# Substitutions in a nanobody directed at an Arthrobacter CdiI protein

The target is a CdiI immunity protein domain-containing protein from Arthrobacter.

Target sequence: MQFETAYTAMTTSFLTLREVHLHYLNSGGSFDELEVDAYLHGLAPLPREERNCLAQALNELLDDLLAAGLPACAARATYSGSFPADGDQGVGRVDATVAGGTVLG

Starting nanobody, numbered sequentially along the chain: QVQLQESGGGLVQAGGSLRLSCAASGTTFIFDAMGWYRQAPGKERELVAGIISDGITIYADSVKSRFTISRDNAKNTVYLQMNSLKPEDTAVYYCAAFNFDDPDLSYWGQGTQVTVSS

All structures and changes in binding described here are computational predictions, not laboratory measurements.

1. D104A, in CDR3, is predicted to be damaging. Asp104 forms salt bridges with target Arg48 and Arg51, which alanine cannot do, and the variant has no reliable modelled placement. The starting nanobody remains the working design, the basis for substitutions and comparisons until a variant improves on it.

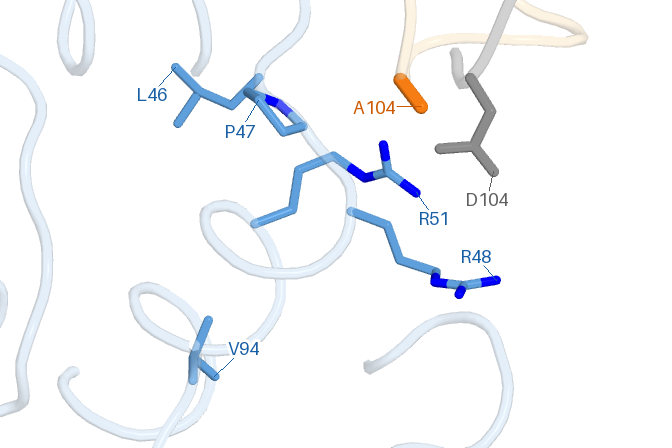
D104A near target Arg48 and Arg51, with the old side chain in gray, the new one in orange and target residues in blue. Here and below, any dashes link polar atoms that lie close in one sampled model; some don't hold up in repeat predictions, and the text doesn't count them.

2. D101N is predicted to be deleterious. Asp101 of CDR3 only grazes target Met1, yet exchanging its carboxylate for an amide leaves the binding mode uncertain. So faint a contact does not explain the loss, and Asp101 stays.

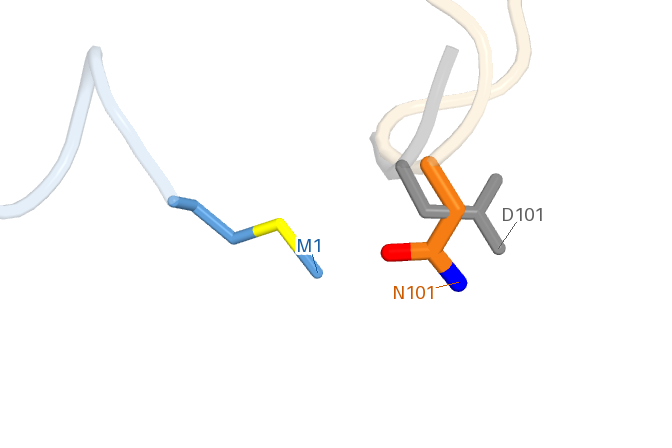
D101N beside target Met1, with the variant overlaid on the earlier pose.

3. F98W+S106T is predicted to be advantageous and becomes the working design. In CDR3, Phe98 lies against Leu43, Ala44 and Pro45 of a target loop, whereas Trp98 meets Gly42, Ala44 and Pro45 as the nanobody shifts. Thr106 rests on target Pro45, which serine only skimmed. Either the larger ring or the added methyl group could improve the fit.

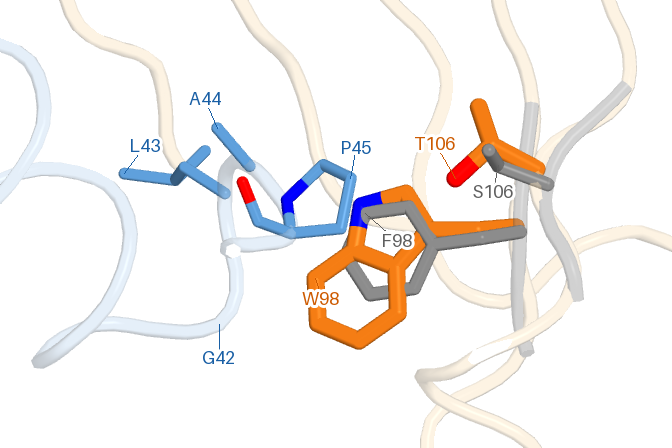
F98W+S106T beside target Gly42, Leu43, Ala44 and Pro45.

4. I58Y+F100I is predicted to be severely damaging. Ile58 of CDR2 covers target Leu34, Asp37, Ala38 and Leu43, while Phe100 of CDR3 covers target Met1, Phe3 and Gly42. With a ring added at one site and removed at the other, no dependable complex emerges, and either change could be responsible.

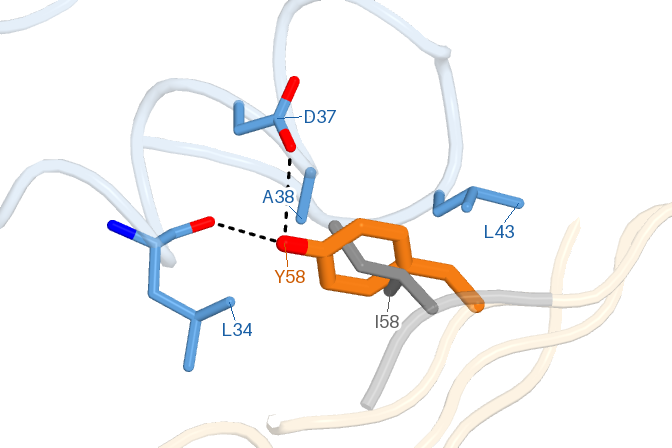
I58Y among target Leu34, Asp37, Ala38 and Leu43.

5. The pair I58K+W98Y is predicted to be deleterious. Lys58 forms a salt bridge with target Asp37 and reaches His41, but gives up Leu34 and Ala38. Tyr98 keeps target Ala44 and Pro45 and hydrogen bonds to the Gly42 backbone. The new polar interactions may not repay the lost hydrophobic packing.

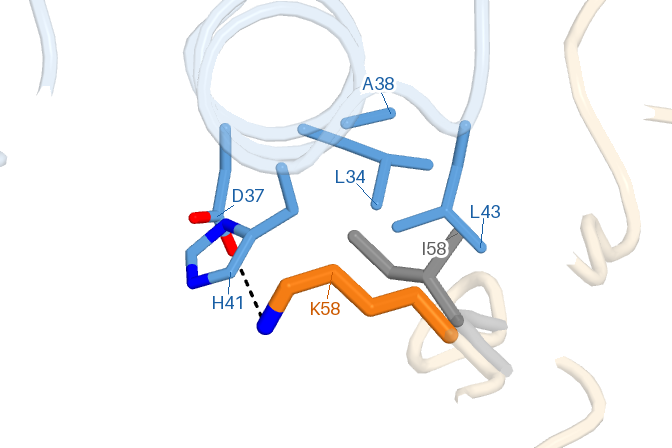
I58K among target Leu34, Asp37, Ala38, His41 and Leu43.

6. A33Y+I58H is predicted to be strongly deleterious. Ala33 of CDR1 sits just within reach of target Gly42 and Leu43, where tyrosine may not fit. His58 puts a polar ring where isoleucine met target Leu34, Asp37, Ala38 and Leu43. The variant cannot be placed reliably, so both explanations are tentative.

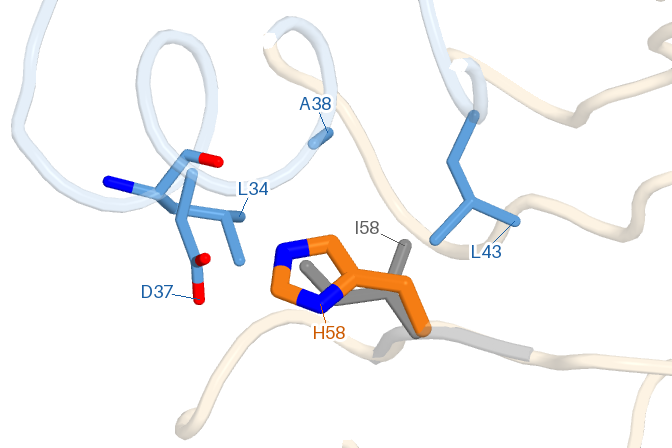
I58H overlaid on the earlier pose, near target Leu34, Asp37, Ala38 and Leu43.

7. In CDR2, I52W is predicted to be highly damaging. Ile52 leans on target Leu43, and with tryptophan there is no convincing arrangement of the complex. The broad, rigid indole may be hard to accommodate against this loop.

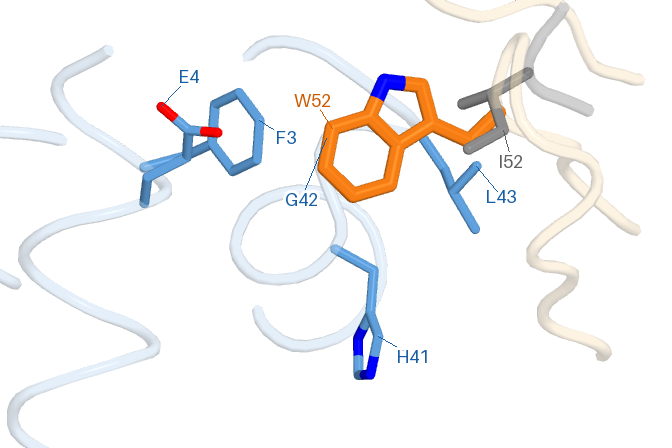
I52W near target His41, Gly42 and Leu43.

8. At the same position, I52R is predicted to be strongly beneficial and joins the working design. Arg52 keeps the contact with target Leu43, adds Gly42 and hydrogen bonds to the His41 backbone. Its flexible stem plausibly preserves packing while its tip donates a bond that isoleucine cannot. Nanobody Ala33 also settles against target Leu43, and framework Leu47 against target Glu35.

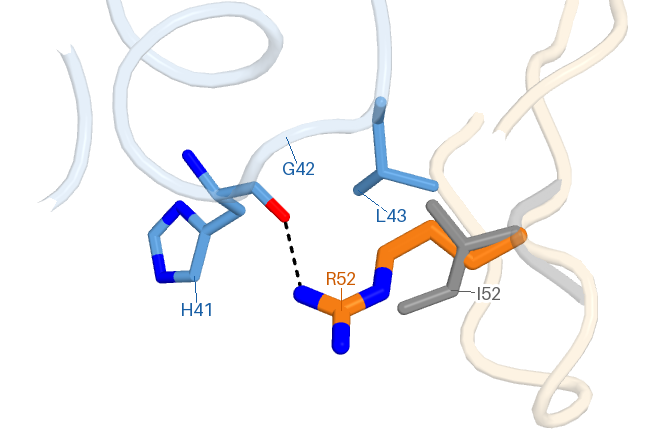
I52R beside target His41, Gly42 and Leu43, with the old binder overlaid on the new pose.

9. W98M+F100W is predicted to be advantageous, and both substitutions are carried forward. Met98 retains target Ala44 and Pro45 but releases Gly42 and Leu43. Trp100 covers target Met1, Phe3 and Gly42 as phenylalanine did, and adds a hydrogen bond to the Gly42 backbone. That bond, made possible by the indole nitrogen, may account for the gain, although neither substitution is tested alone.

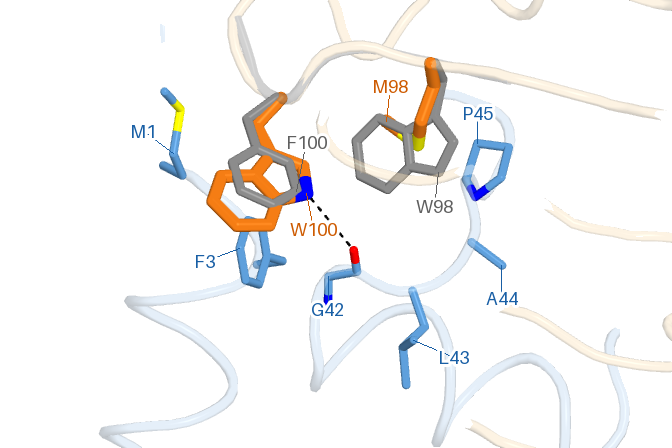
W98M+F100W beside target Met1, Phe3 and Gly42 through Pro45.

10. I58V+P103E is predicted to be damaging. In a shifted complex, Glu103 of CDR3 keeps proline's backbone hydrogen bond to target Arg51, adds a salt bridge to it, and bonds to the backbone of target Gln2 and Phe3. The shorter Val58, however, loses target Leu34, Asp37 and Ala38, keeping only Leu43. As in design 5, lost packing may outweigh polar gains.

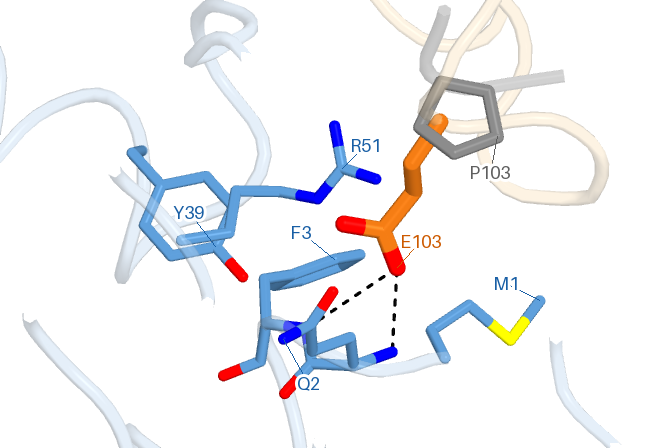
P103E near target Gln2, Phe3 and Arg51.

11. Together, A33S+W100D are predicted to be deleterious. Ser33 touches target Leu43 just as alanine does. Asp100 still reaches target Met1 and Phe3 but loses both packing and hydrogen bonding at Gly42. A small charged group suits this nonpolar patch poorly, making it the likelier cause.

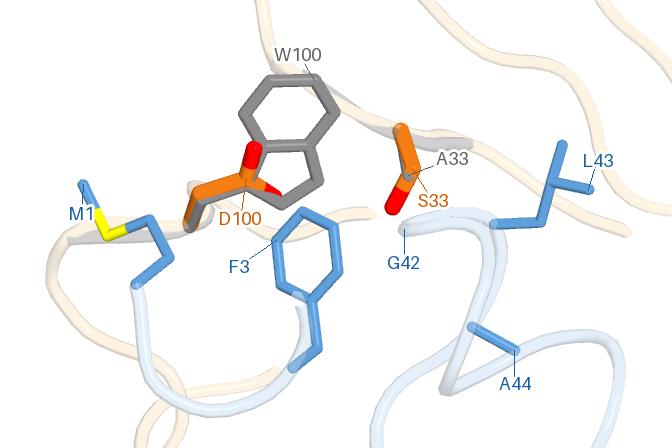
A33S+W100D near target Met1, Phe3, Gly42 and Leu43, with the old binder overlaid on the new pose.

12. M98L+D101F is predicted to be neutral. Leu98 takes over methionine's contacts with target Ala44 and Pro45, and Phe101 lies against target Met1, which aspartate scarcely reached. The added contact brings no net advantage, so the working design is unchanged.

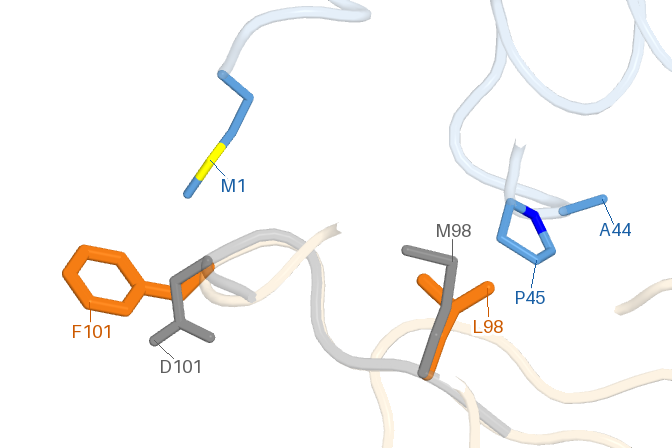
M98L+D101F beside target Met1, Ala44 and Pro45.

13. M98I is predicted to be tolerated, without a gain, and is not adopted. Ile98 keeps target Pro45 but loses Ala44, while nanobody Trp100 picks up target Ala44 and Tyr39. One side chain appears to compensate for its neighbor.

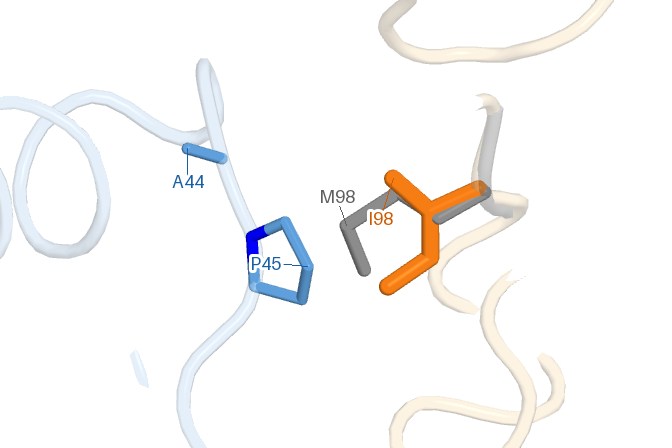
M98I beside target Ala44 and Pro45.

14. The CDR2 substitution I56L is predicted to be neutral. Ile56 only brushes target Leu43, whereas leucine engages both His41 and Leu43 as the nanobody moves. Extra contact here seems to add little, and Ile56 is retained.

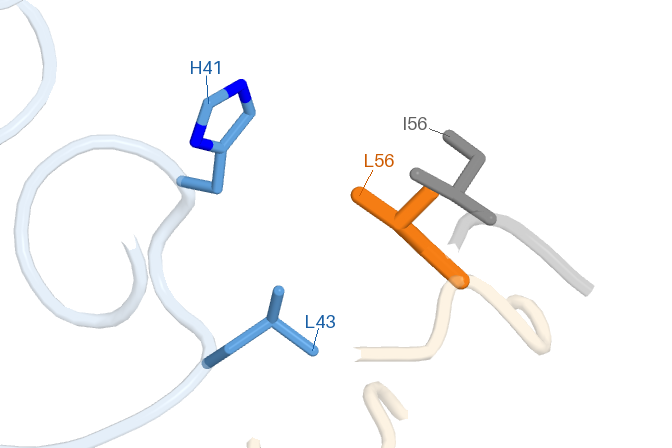
I56L beside target His41 and Leu43.

15. A33I is predicted to be damaging. Ile33 extends alanine's contact with target Leu43 to Gly42 and Ala44, and nanobody Ile56 and Trp100 gain target Leu43 and Tyr39, respectively. However, Met98 loses target Ala44, and Trp100 loses its hydrogen bond to target Gly42. Bulk at position 33 seems to disturb the way CDR3 sits on the loop.

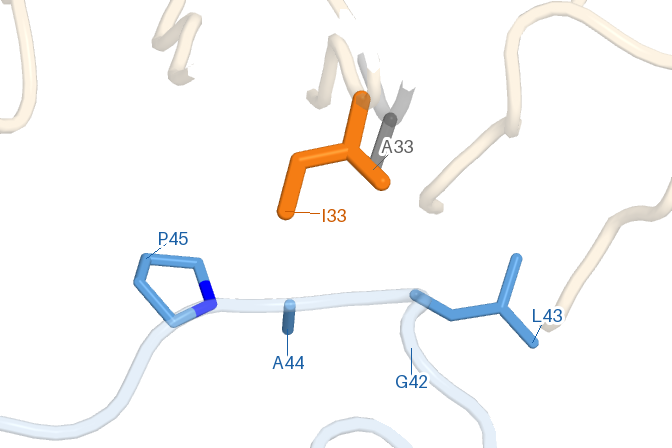
A33I beside target Gly42, Leu43, Ala44 and Pro45.

16. W100D+D104Y is predicted to be severely deleterious. Asp100 keeps only target Met1 from tryptophan's patch, and Tyr104 trades the salt bridges to target Arg48 and Arg51 for glancing contact with Pro45 and Arg51. The nanobody shifts, and its Pro103 also separates from target Arg51. Both hydrophobic packing and charge pairing are thus disrupted.

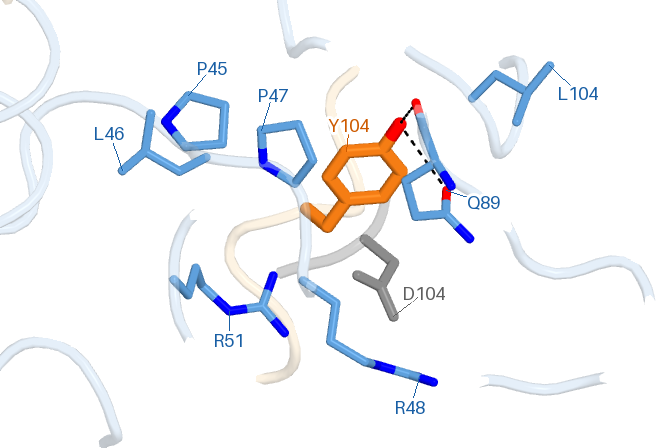
D104Y near target Pro45, Arg48 and Arg51, with the old binder overlaid on the new pose.

17. The combination A33I+M98F is predicted to be strongly damaging. Ile33 again spreads over target Gly42 through Ala44, while Phe98 keeps only target Pro45. In the shifted complex, Trp100 loses its bond to target Gly42, and Pro103 and Thr106 lose their packing against target Arg51 and Pro45. The penalty exceeds that of A33I alone, suggesting that the ring adds to the crowding.

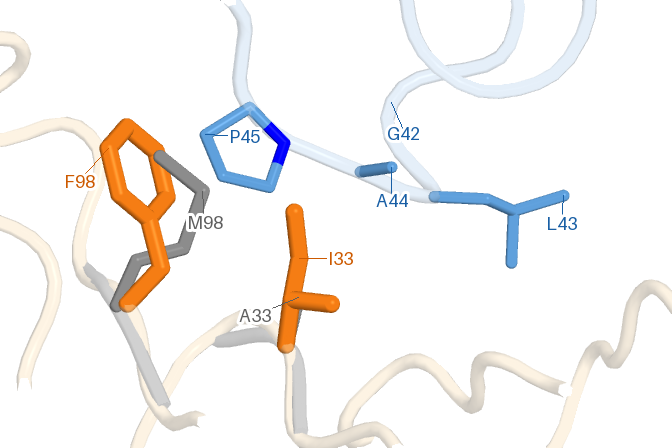
A33I+M98F beside target Gly42 through Pro45, with the old binder overlaid on the new pose.

18. A33V+R52M is predicted to be highly deleterious. Both new side chains still meet target Leu43, but Met52 lacks arginine's contact with target Gly42 and its hydrogen bond to His41. The nanobody moves, and target Ala44 passes from its Met98 to its Trp100. Loss of the arginine is a plausible cause, given design 8, though valine's bulk may contribute.

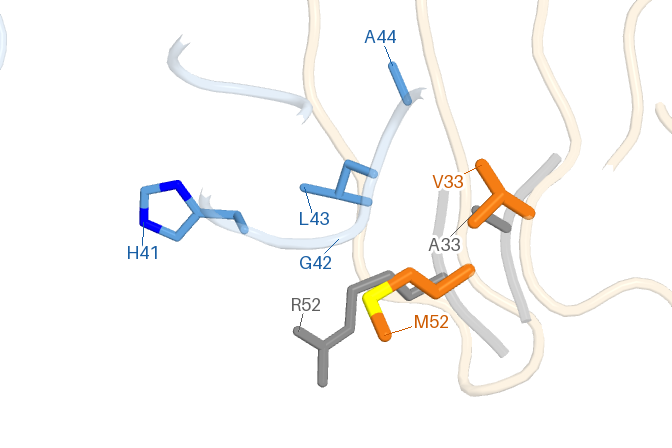
A33V+R52M beside target His41, Gly42, Leu43 and Ala44.

19. I58L+D104G is predicted to be severely damaging. Leu58 contacts the same target residues as isoleucine, whereas Gly104 forfeits the salt bridges to target Arg48 and Arg51. Nanobody Pro103 also loses its hydrogen bond to target Arg51, and Leu47 its contact with target Glu35. The missing carboxylate is the probable cause, in agreement with design 1.

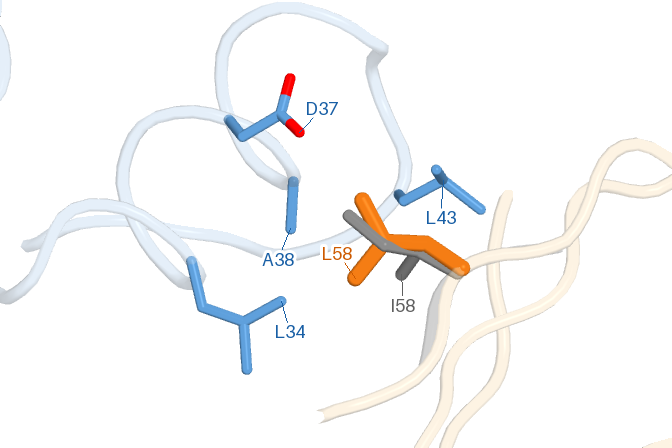
I58L among target Leu34, Asp37, Ala38 and Leu43.

The best design overall is design 9, which carries I52R+F98M+F100W+S106T. Its interface is modelled with confidence, and its predicted binding is far better than that of the starting nanobody.

Final sequence: QVQLQESGGGLVQAGGSLRLSCAASGTTFIFDAMGWYRQAPGKERELVAGIRSDGITIYADSVKSRFTISRDNAKNTVYLQMNSLKPEDTAVYYCAAMNWDDPDLTYWGQGTQVTVSS

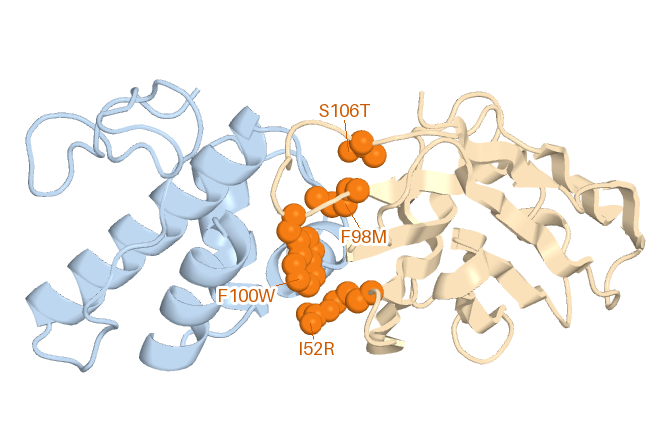
The final complex, with the target in pale blue, the nanobody in pale orange and side chains that differ from the start as orange spheres.

The predictions favor a binder that surrounds the target segment from His41 to Pro45 and hydrogen bonds to its backbone. Nanobody Arg52 and Trp100 supply those bonds, with the tryptophan also covering target Met1 and Phe3. Asp104 provides the negative charge for target Arg48 and Arg51, supported by Pro103, and Ile58 provides an aliphatic surface for target Leu34, Ala38 and Leu43. Position 33 fares best as a small alanine. Position 98 accepts methionine, leucine or isoleucine against target Pro45, which Thr106 also touches.

The predictions disfavor removing the carboxylate at 104, enlarging residue 33, and placing tryptophan at 52 or asparagine at 101. Designs with a shorter, polar or aromatic residue at 58, or without an aromatic ring at 100, also fare worse, although these changes appear only in pairs. New contacts seldom bring a predicted benefit when they come at the expense of these central interactions.